# Mutations in a minibinder designed against a HIT family protein

Target, a HIT family protein: MEDCLFCKIIKGEIPSYKIWEDENFFAFLDINPINPGHTILVPRKHLDYIFDLEEPLYSEIFRTVKKLSKPLKRAIGAERIALAIEGFVVPHIHIHLIPVNKVNDLDPNRAKKSSPEELLTIAEKVKALIKF

Starting binder: QEEEDRREYVYKMELDYLLSAAESMGGYSEERLRKAIRKFAEELRSYLESNPGGDEEFLRENPDARRVLQ

The two are predicted to dock like this:
Amino acid sequence: MEDCLFCKIIKGEIPSYKIWEDENFFAFLDINPINPGHTILVPRKHLDYIFDLEEPLYSEIFRTVKKLSKPLKRAIGAERIALAIEGFVVPHIHIHLIPVNKVNDLDPNRAKKSSPEELLTIAEKVKALIKF
Amino acid sequence: QEEEDRREYVYKMELDYLLSAAESMGGYSEERLRKAIRKFAEELRSYLESNPGGDEEFLRENPDARRVLQ
Repeated sequence: MEDCLFCKIIKGEIPSYKIWEDENFFAFLDINPINPGHTILVPRKHLDYIFDLEEPLYSEIFRTVKKLSKPLKRAIGAERIALAIEGFVVPHIHIHLIPVNKVNDLDPNRAKKSSPEELLTIAEKVKALIKF
Repeated sequence: QEEEDRREYVYKMELDYLLSAAESMGGYSEERLRKAIRKFAEELRSYLESNPGGDEEFLRENPDARRVLQ
């Protein structure tokens, strides 16, 4: 009787550092970021594998990635926003948007817990720059 | 065994989100947070009771979980 962590976060049953949502998607900060501003984007629909996602949601999640990347990059001041999709631990589609500045920044072994104060500060900065 | 490791990793992630909210001093209503912690504690306790032998290792690796279960 397993319940999905990301479904719980979308429903507000588990708290998160939300930066944006709409009728189909929800975006929040990873509390064990690879770099400051590491963001998780999920569809509200519970599906395990990204390539089982059908249109129009399949196209829309990637449009949403592009839309979120600008305020995220600006808020953090990063060189780029990197993307990763893996999904072996939480069986709910999620795309990582990770601020990166150099070669090999996208290394999961670099992830470490961030303080609540830093996460709140980053979430407020990103939300202030979102205009859609 | 791999399924148990995955589920325990997910419980650790869930605990991390709960504790981060508790430390942030008001990103989430106090009533909702207490309810979420209580529900988490119930689910974790049930899981650990059905997996004897593994419970002390999980609690040793996640000492804050021990407090939540009380």

All structures and binding outcomes described here were computed, and none was measured experimentally.

## 1. S20D and R32V

Introducing S20D and R32V lowered predicted affinity. In binder helix 1, S20 had hydrogen-bonded to target Y17 through both backbone and side chain; aspartate lost the backbone bond, although it reached target P116. In helix 2, valine could not replace the hydrogen bond from R32 to the backbone of target G12, and binder Y28 lost its bond there too. The starting binder remained the parent sequence.

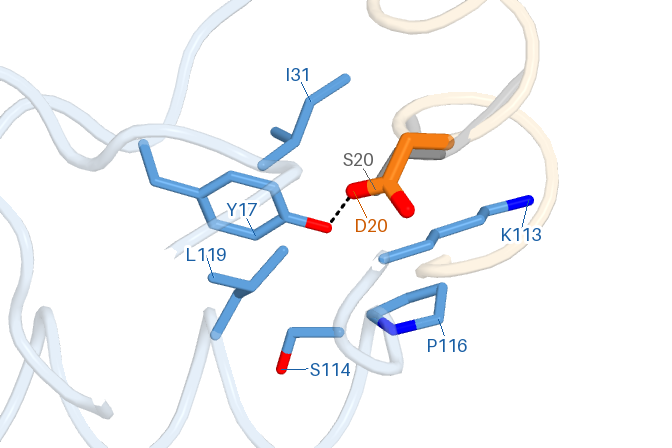
S20D near target Y17 and P116, with the old side chain gray, the new one orange and target residues blue. Dashes in these pictures mark polar contacts in a single prediction; the text follows the consensus of the predictions, so the two can differ.

## 2. E14L and R32S

The E14L/R32S candidate showed a large predicted loss and was discarded. No reliable complex was obtained. Binder E14 had rested against target L5 and I14 while forming a salt bridge with K8. Leucine could offer nonpolar contact but no charge, and serine was probably too short to reach target G12.

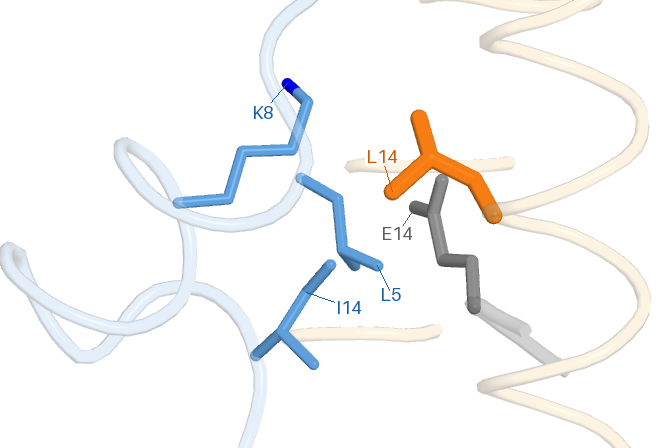
E14L with target L5, K8 and I14.

## 3. Y17E and E23L

With Y17E and E23L, computed binding fell sharply, and the candidate was rejected without a credible binding mode. Binder Y17 had nestled among target I9, I14, S16, F28 and I31, whereas E23 had touched only P116. Placing a carboxylate in that largely hydrophobic pocket was the likelier cause, although the mutations were not separated.

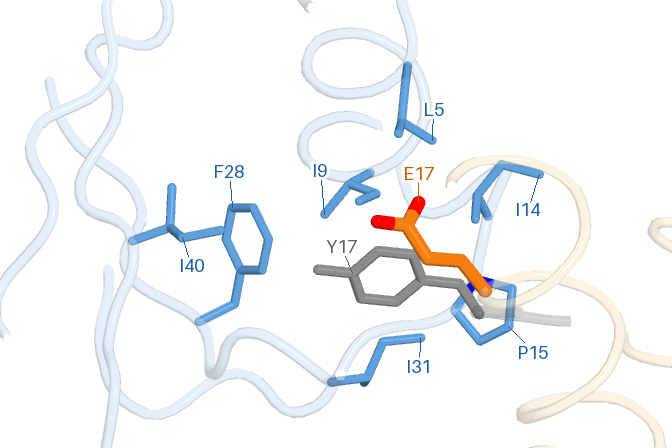
Y17E, laid onto the earlier design's pose, among target I9, I14, F28 and I31.

## 4. R6G and E14D

Together, R6G and E14D were predicted to impair binding severely. The binder could not be placed with confidence, and neither was kept. Glycine removed the arginine that had hydrogen-bonded to the backbone of target V89, and may have weakened helix 1. Aspartate retained the charge of E14 but perhaps lacked its reach toward target K8 and the neighboring hydrophobic residues.

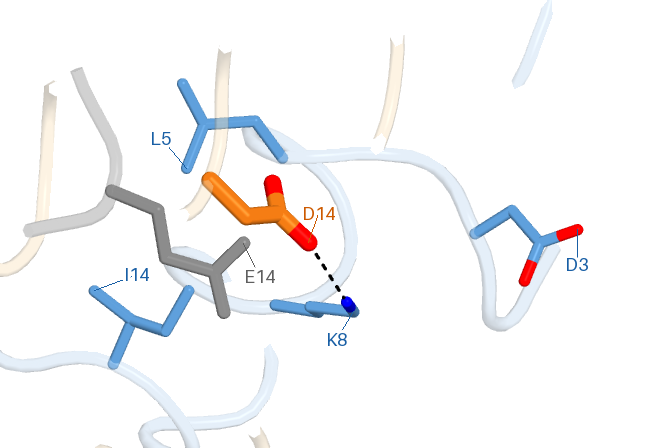
E14D beside target L5, K8 and I14.

## 5. Y11F and D16E

Y11F and D16E produced a predicted gain, and both entered the parent sequence. Binder D16 had contacted target I31 and paired with K113; the longer glutamate instead hydrogen-bonded to target N32, while binder M13 gained contact with I31. Position 11 made no persistent target contact with either ring, so the visible changes pointed toward D16E without isolating it.

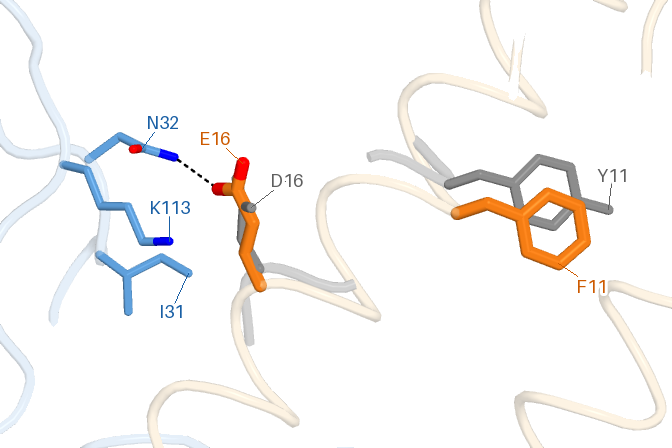
D16E and Y11F, with target I31, N32 and K113.

## 6. R6N and E43K

Computed binding went down with R6N and E43K, which were dropped. Binder R6 only grazed target F88 and V89 in this parent sequence, and asparagine grazed F88 alone. E43K replaced a salt bridge to target K8 with one to D3, but put a positive charge close to K8. That repulsion plausibly offset the new pairing.

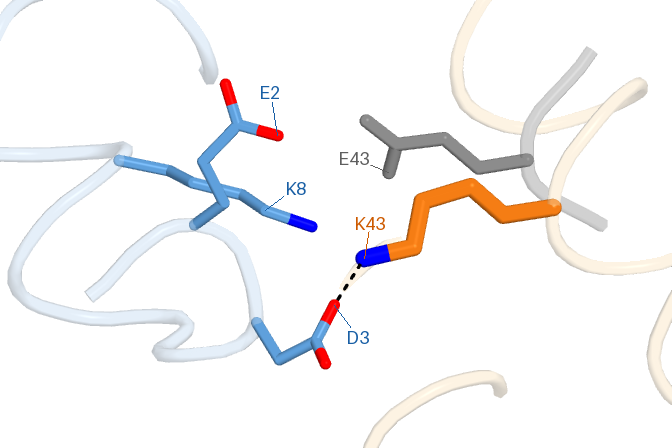
E43K near target D3 and K8.

## 7. S24A and D55R

The candidate carrying S24A and D55R had lower predicted affinity and was set aside. Binder S24 had hydrogen-bonded to target Y17 and lain against both Y17 and P116. Alanine, lacking the hydroxyl, kept only nonpolar contact with that tyrosine. Position 55, in helix 3, had no lasting target contact before or after.

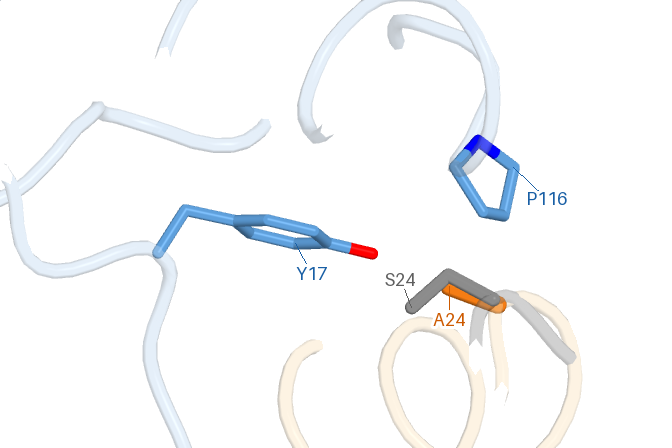
S24A with target Y17 and P116.

## 8. I37F and K39R

Predicted affinity rose with I37F and K39R, and both helix 2 mutations were retained. Binder K39 had scarcely reached target E13, whereas arginine lay against it and formed a salt bridge, perhaps helped by its longer reach and broad guanidinium group. Position 37 stayed clear of the target, though an indirect contribution remained possible.

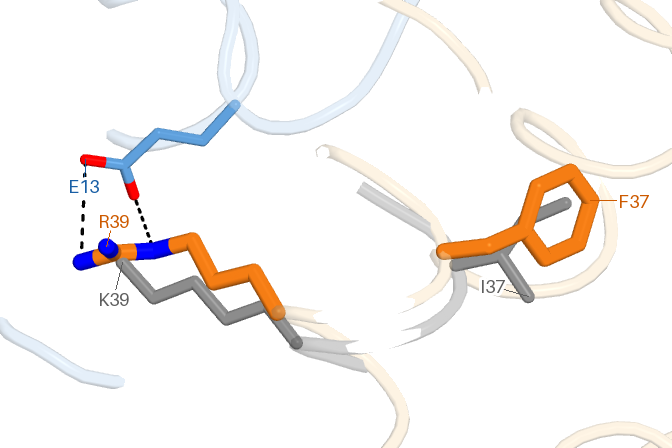
K39R and I37F, with target E13.

## 9. L18I and S24A

Pairing L18I with S24A was predicted to be harmful, so the parent sequence stood. Binder L18 had covered target I14 and P15, but isoleucine here retained only P15. Alanine again gave up the hydrogen bond to target Y17 and merely brushed the surrounding surface. This second loss involving S24A suggested that the hydroxyl mattered.

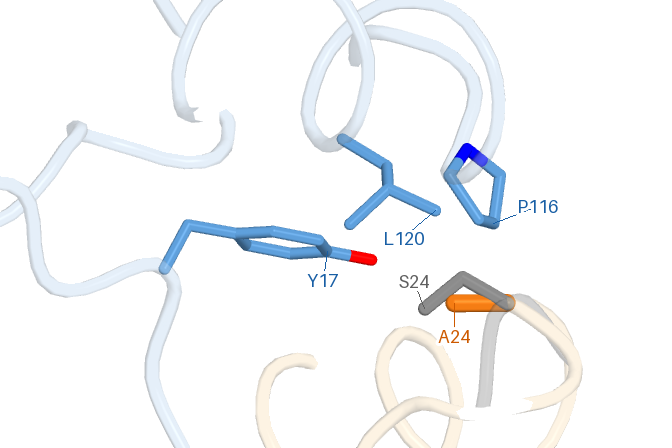
S24A near target Y17, P116 and L120.

## 10. R7M and S20R

R7M and S20R gave a large predicted loss and were not adopted. Methionine abolished the salt bridge from binder R7 to target D3. Arginine at position 20 formed new hydrogen bonds to target N32 and the backbones of I31 and S114, but sacrificed those to target Y17 and approached the like-charged K113. Binder S24 also lost packing against that tyrosine. The added contacts apparently did not compensate.

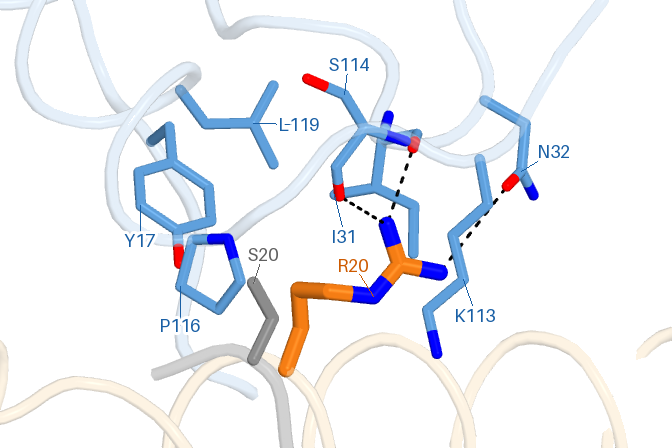
S20R among target Y17, I31, N32, K113 and S114.

## 11. L18I and G54V

The combination of L18I and G54V was predicted to be harmless, with no clear gain, and was not carried forward. This time isoleucine preserved contact with both target I14 and P15, and binder S24 additionally reached target L120. Position 54, in helix 3, engaged the target as neither glycine nor valine.

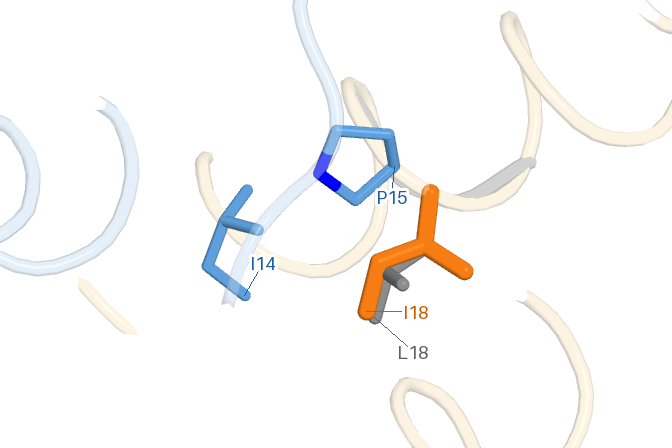
L18I against target I14 and P15.

## 12. M13Y and S24L

M13Y with S24L was predicted to be very harmful, and the candidate was rejected. Binder M13 had touched target L5; tyrosine added I31, N32 and a hydrogen bond to D30. Leucine at position 24 reached target L120 but could not hydrogen-bond to target Y17. Meanwhile, binder Y17 bonded to the backbone of target L29 but lost L5 and I14, binder S20 lost its backbone hydrogen bond, and binder R39 approached the positive target K8. The bulkier residues may have shifted helix 1.

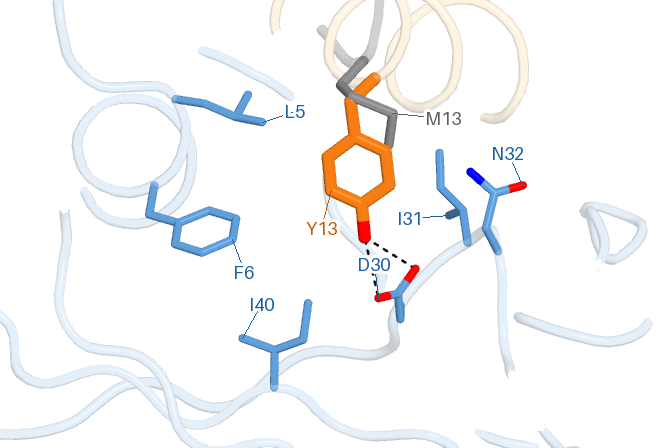
M13Y with target L5, D30, I31 and N32.

## 13. L18I and L33I

Computed binding went up with L18I and L33I, giving a new parent sequence. Binder I18 maintained contact with target I14 and P15, while I33 settled against P15, which L33 had only skimmed. Binder Y28 moved its hydrogen bond from the backbone of target G12 to that of S16, and binder M13 lost target L5. Because neither earlier L18I candidate had gained, closer packing by I33 was the more plausible explanation.

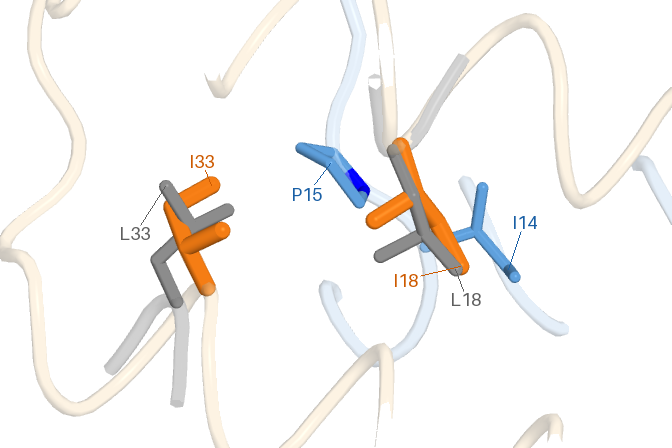
L18I and L33I beside target I14 and P15.

## 14. E16V and A36G

Predicted affinity was far lower with E16V and A36G, and neither was retained. The complex had no dependable model. Valine could not reproduce the hydrogen bond from binder E16 to target N32. A36 had only lightly touched target E13 and P15, but glycine may have destabilized helix 2.

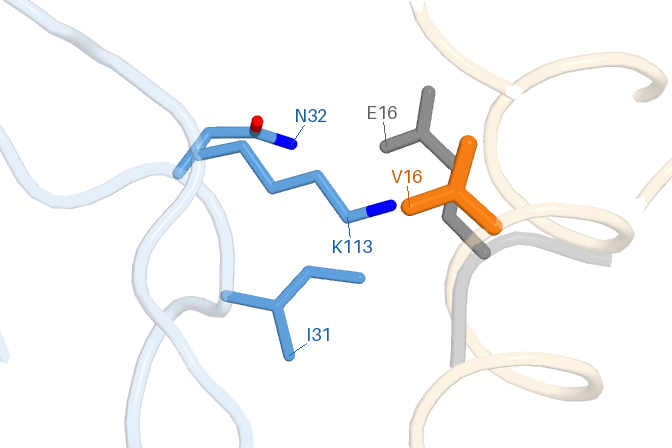
E16V near target I31, N32 and K113.

## 15. Y17S and A36G

The Y17S/A36G candidate suffered a large predicted loss and was abandoned. Its placement was again uncertain. Serine was presumably too small to replace binder Y17 against target L5, I9, I14, S16, F28 and I31. However, A36G was shared with the preceding candidate and could have contributed to both losses.

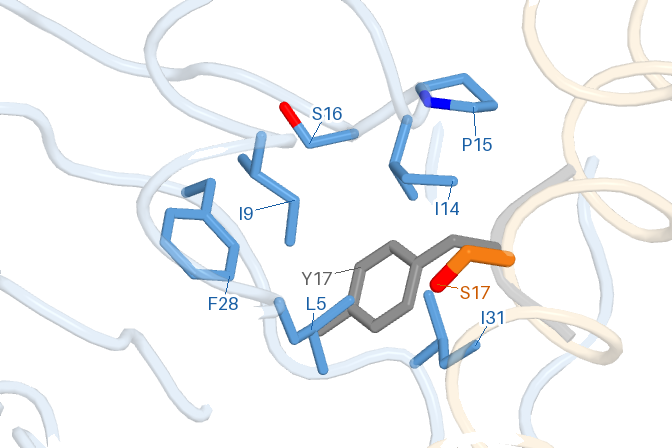
Y17S among target L5, I9, I14, F28 and I31.

## 16. E16D and S20D

E16D and S20D were predicted to impair binding, leaving the parent sequence unchanged. Shortening binder residue 16 removed its hydrogen bond to target N32. D20 gained a salt bridge to target K113, but the hydrogen bonds from binder positions 20 and 24 to target Y17 disappeared. As in the other position 20 candidates, disturbed bonding to that tyrosine accompanied the loss.

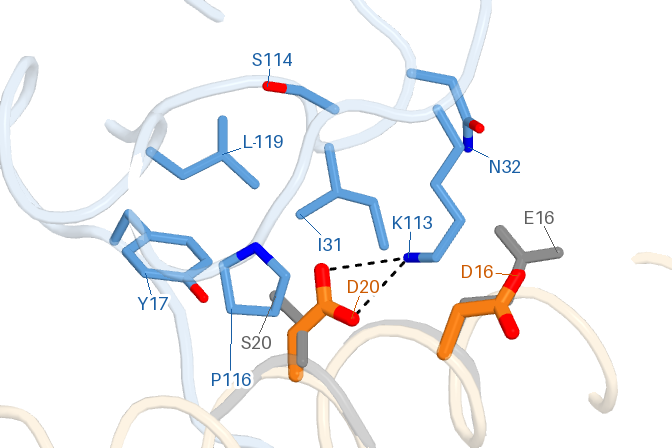
S20D and E16D with target Y17, N32 and K113.

## 17. M13L and Y17F

Computed binding was essentially unchanged by M13L and Y17F, which were not taken up. Binder L13 contacted target L5 where methionine had contacted I31. Phenylalanine preserved all the packing of binder Y17, suggesting that the pocket depended on the aromatic ring rather than the hydroxyl.

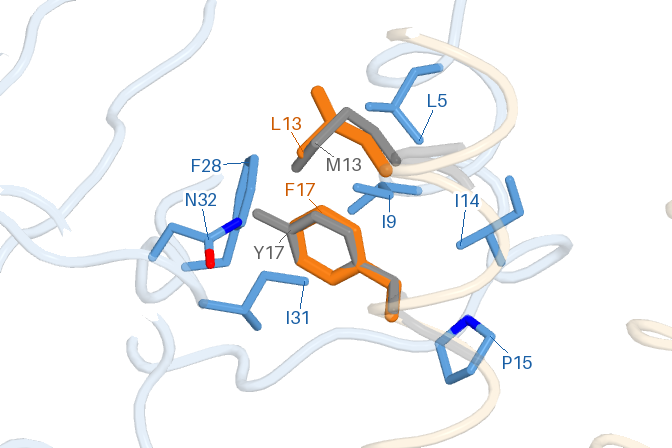
Y17F and M13L near target L5, I9, I14, F28 and I31.

## 18. Q1N and V10I

Q1N and V10I were predicted to improve binding, and both were kept. The binder's first residue remained without stable target contact, and I10, like valine, only brushed target D3, L5 and V89. Binder M13 lost contact with target I31. These contacts did not explain the gain.

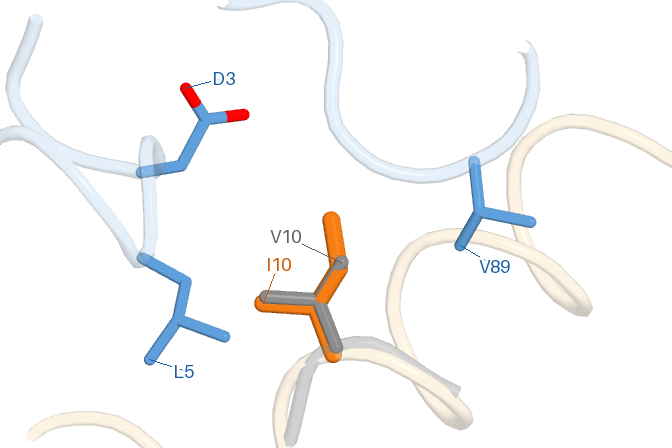
V10I near target D3, L5 and V89.

## Final design and predicted preferences

The best design carried Q1N, V10I, Y11F, D16E, L18I, L33I, I37F and K39R. Its interface was modelled with confidence, and its predicted affinity was far higher than that of the starting binder.

Final binder: NEEEDRREYIFKMELEYILSAAESMGGYSEERIRKAFRRFAEELRSYLESNPGGDEEFLRENPDARRVLQ

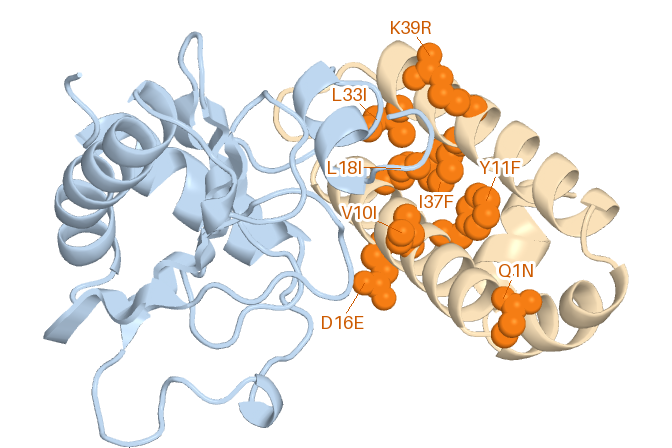
The final complex, with the target pale blue, the binder pale orange and side chains differing from the start shown as orange spheres.

Although paired mutations left individual contributions uncertain, the predictions favored an interface carried by helix 1. They supported tyrosine or phenylalanine at binder position 17, in the pocket lined by target L5, I9, I14, F28 and I31, and aliphatic residues at 18 and 33 against target P15. Small serines at binder positions 20 and 24 suited hydrogen bonding to target Y17. Glutamates were favored at binder positions 14 and 43 for target K8, and at 16 for N32. Arginines at binder positions 32 and 39 suited the target G12 backbone and E13, respectively.

The predictions argued against small or charged residues at binder position 17, replacing either serine, bringing positive charge toward target K8 or K113, and possibly adding helical glycines. Extra contacts from bulky side chains were not favored when they displaced the existing hydrogen bonds.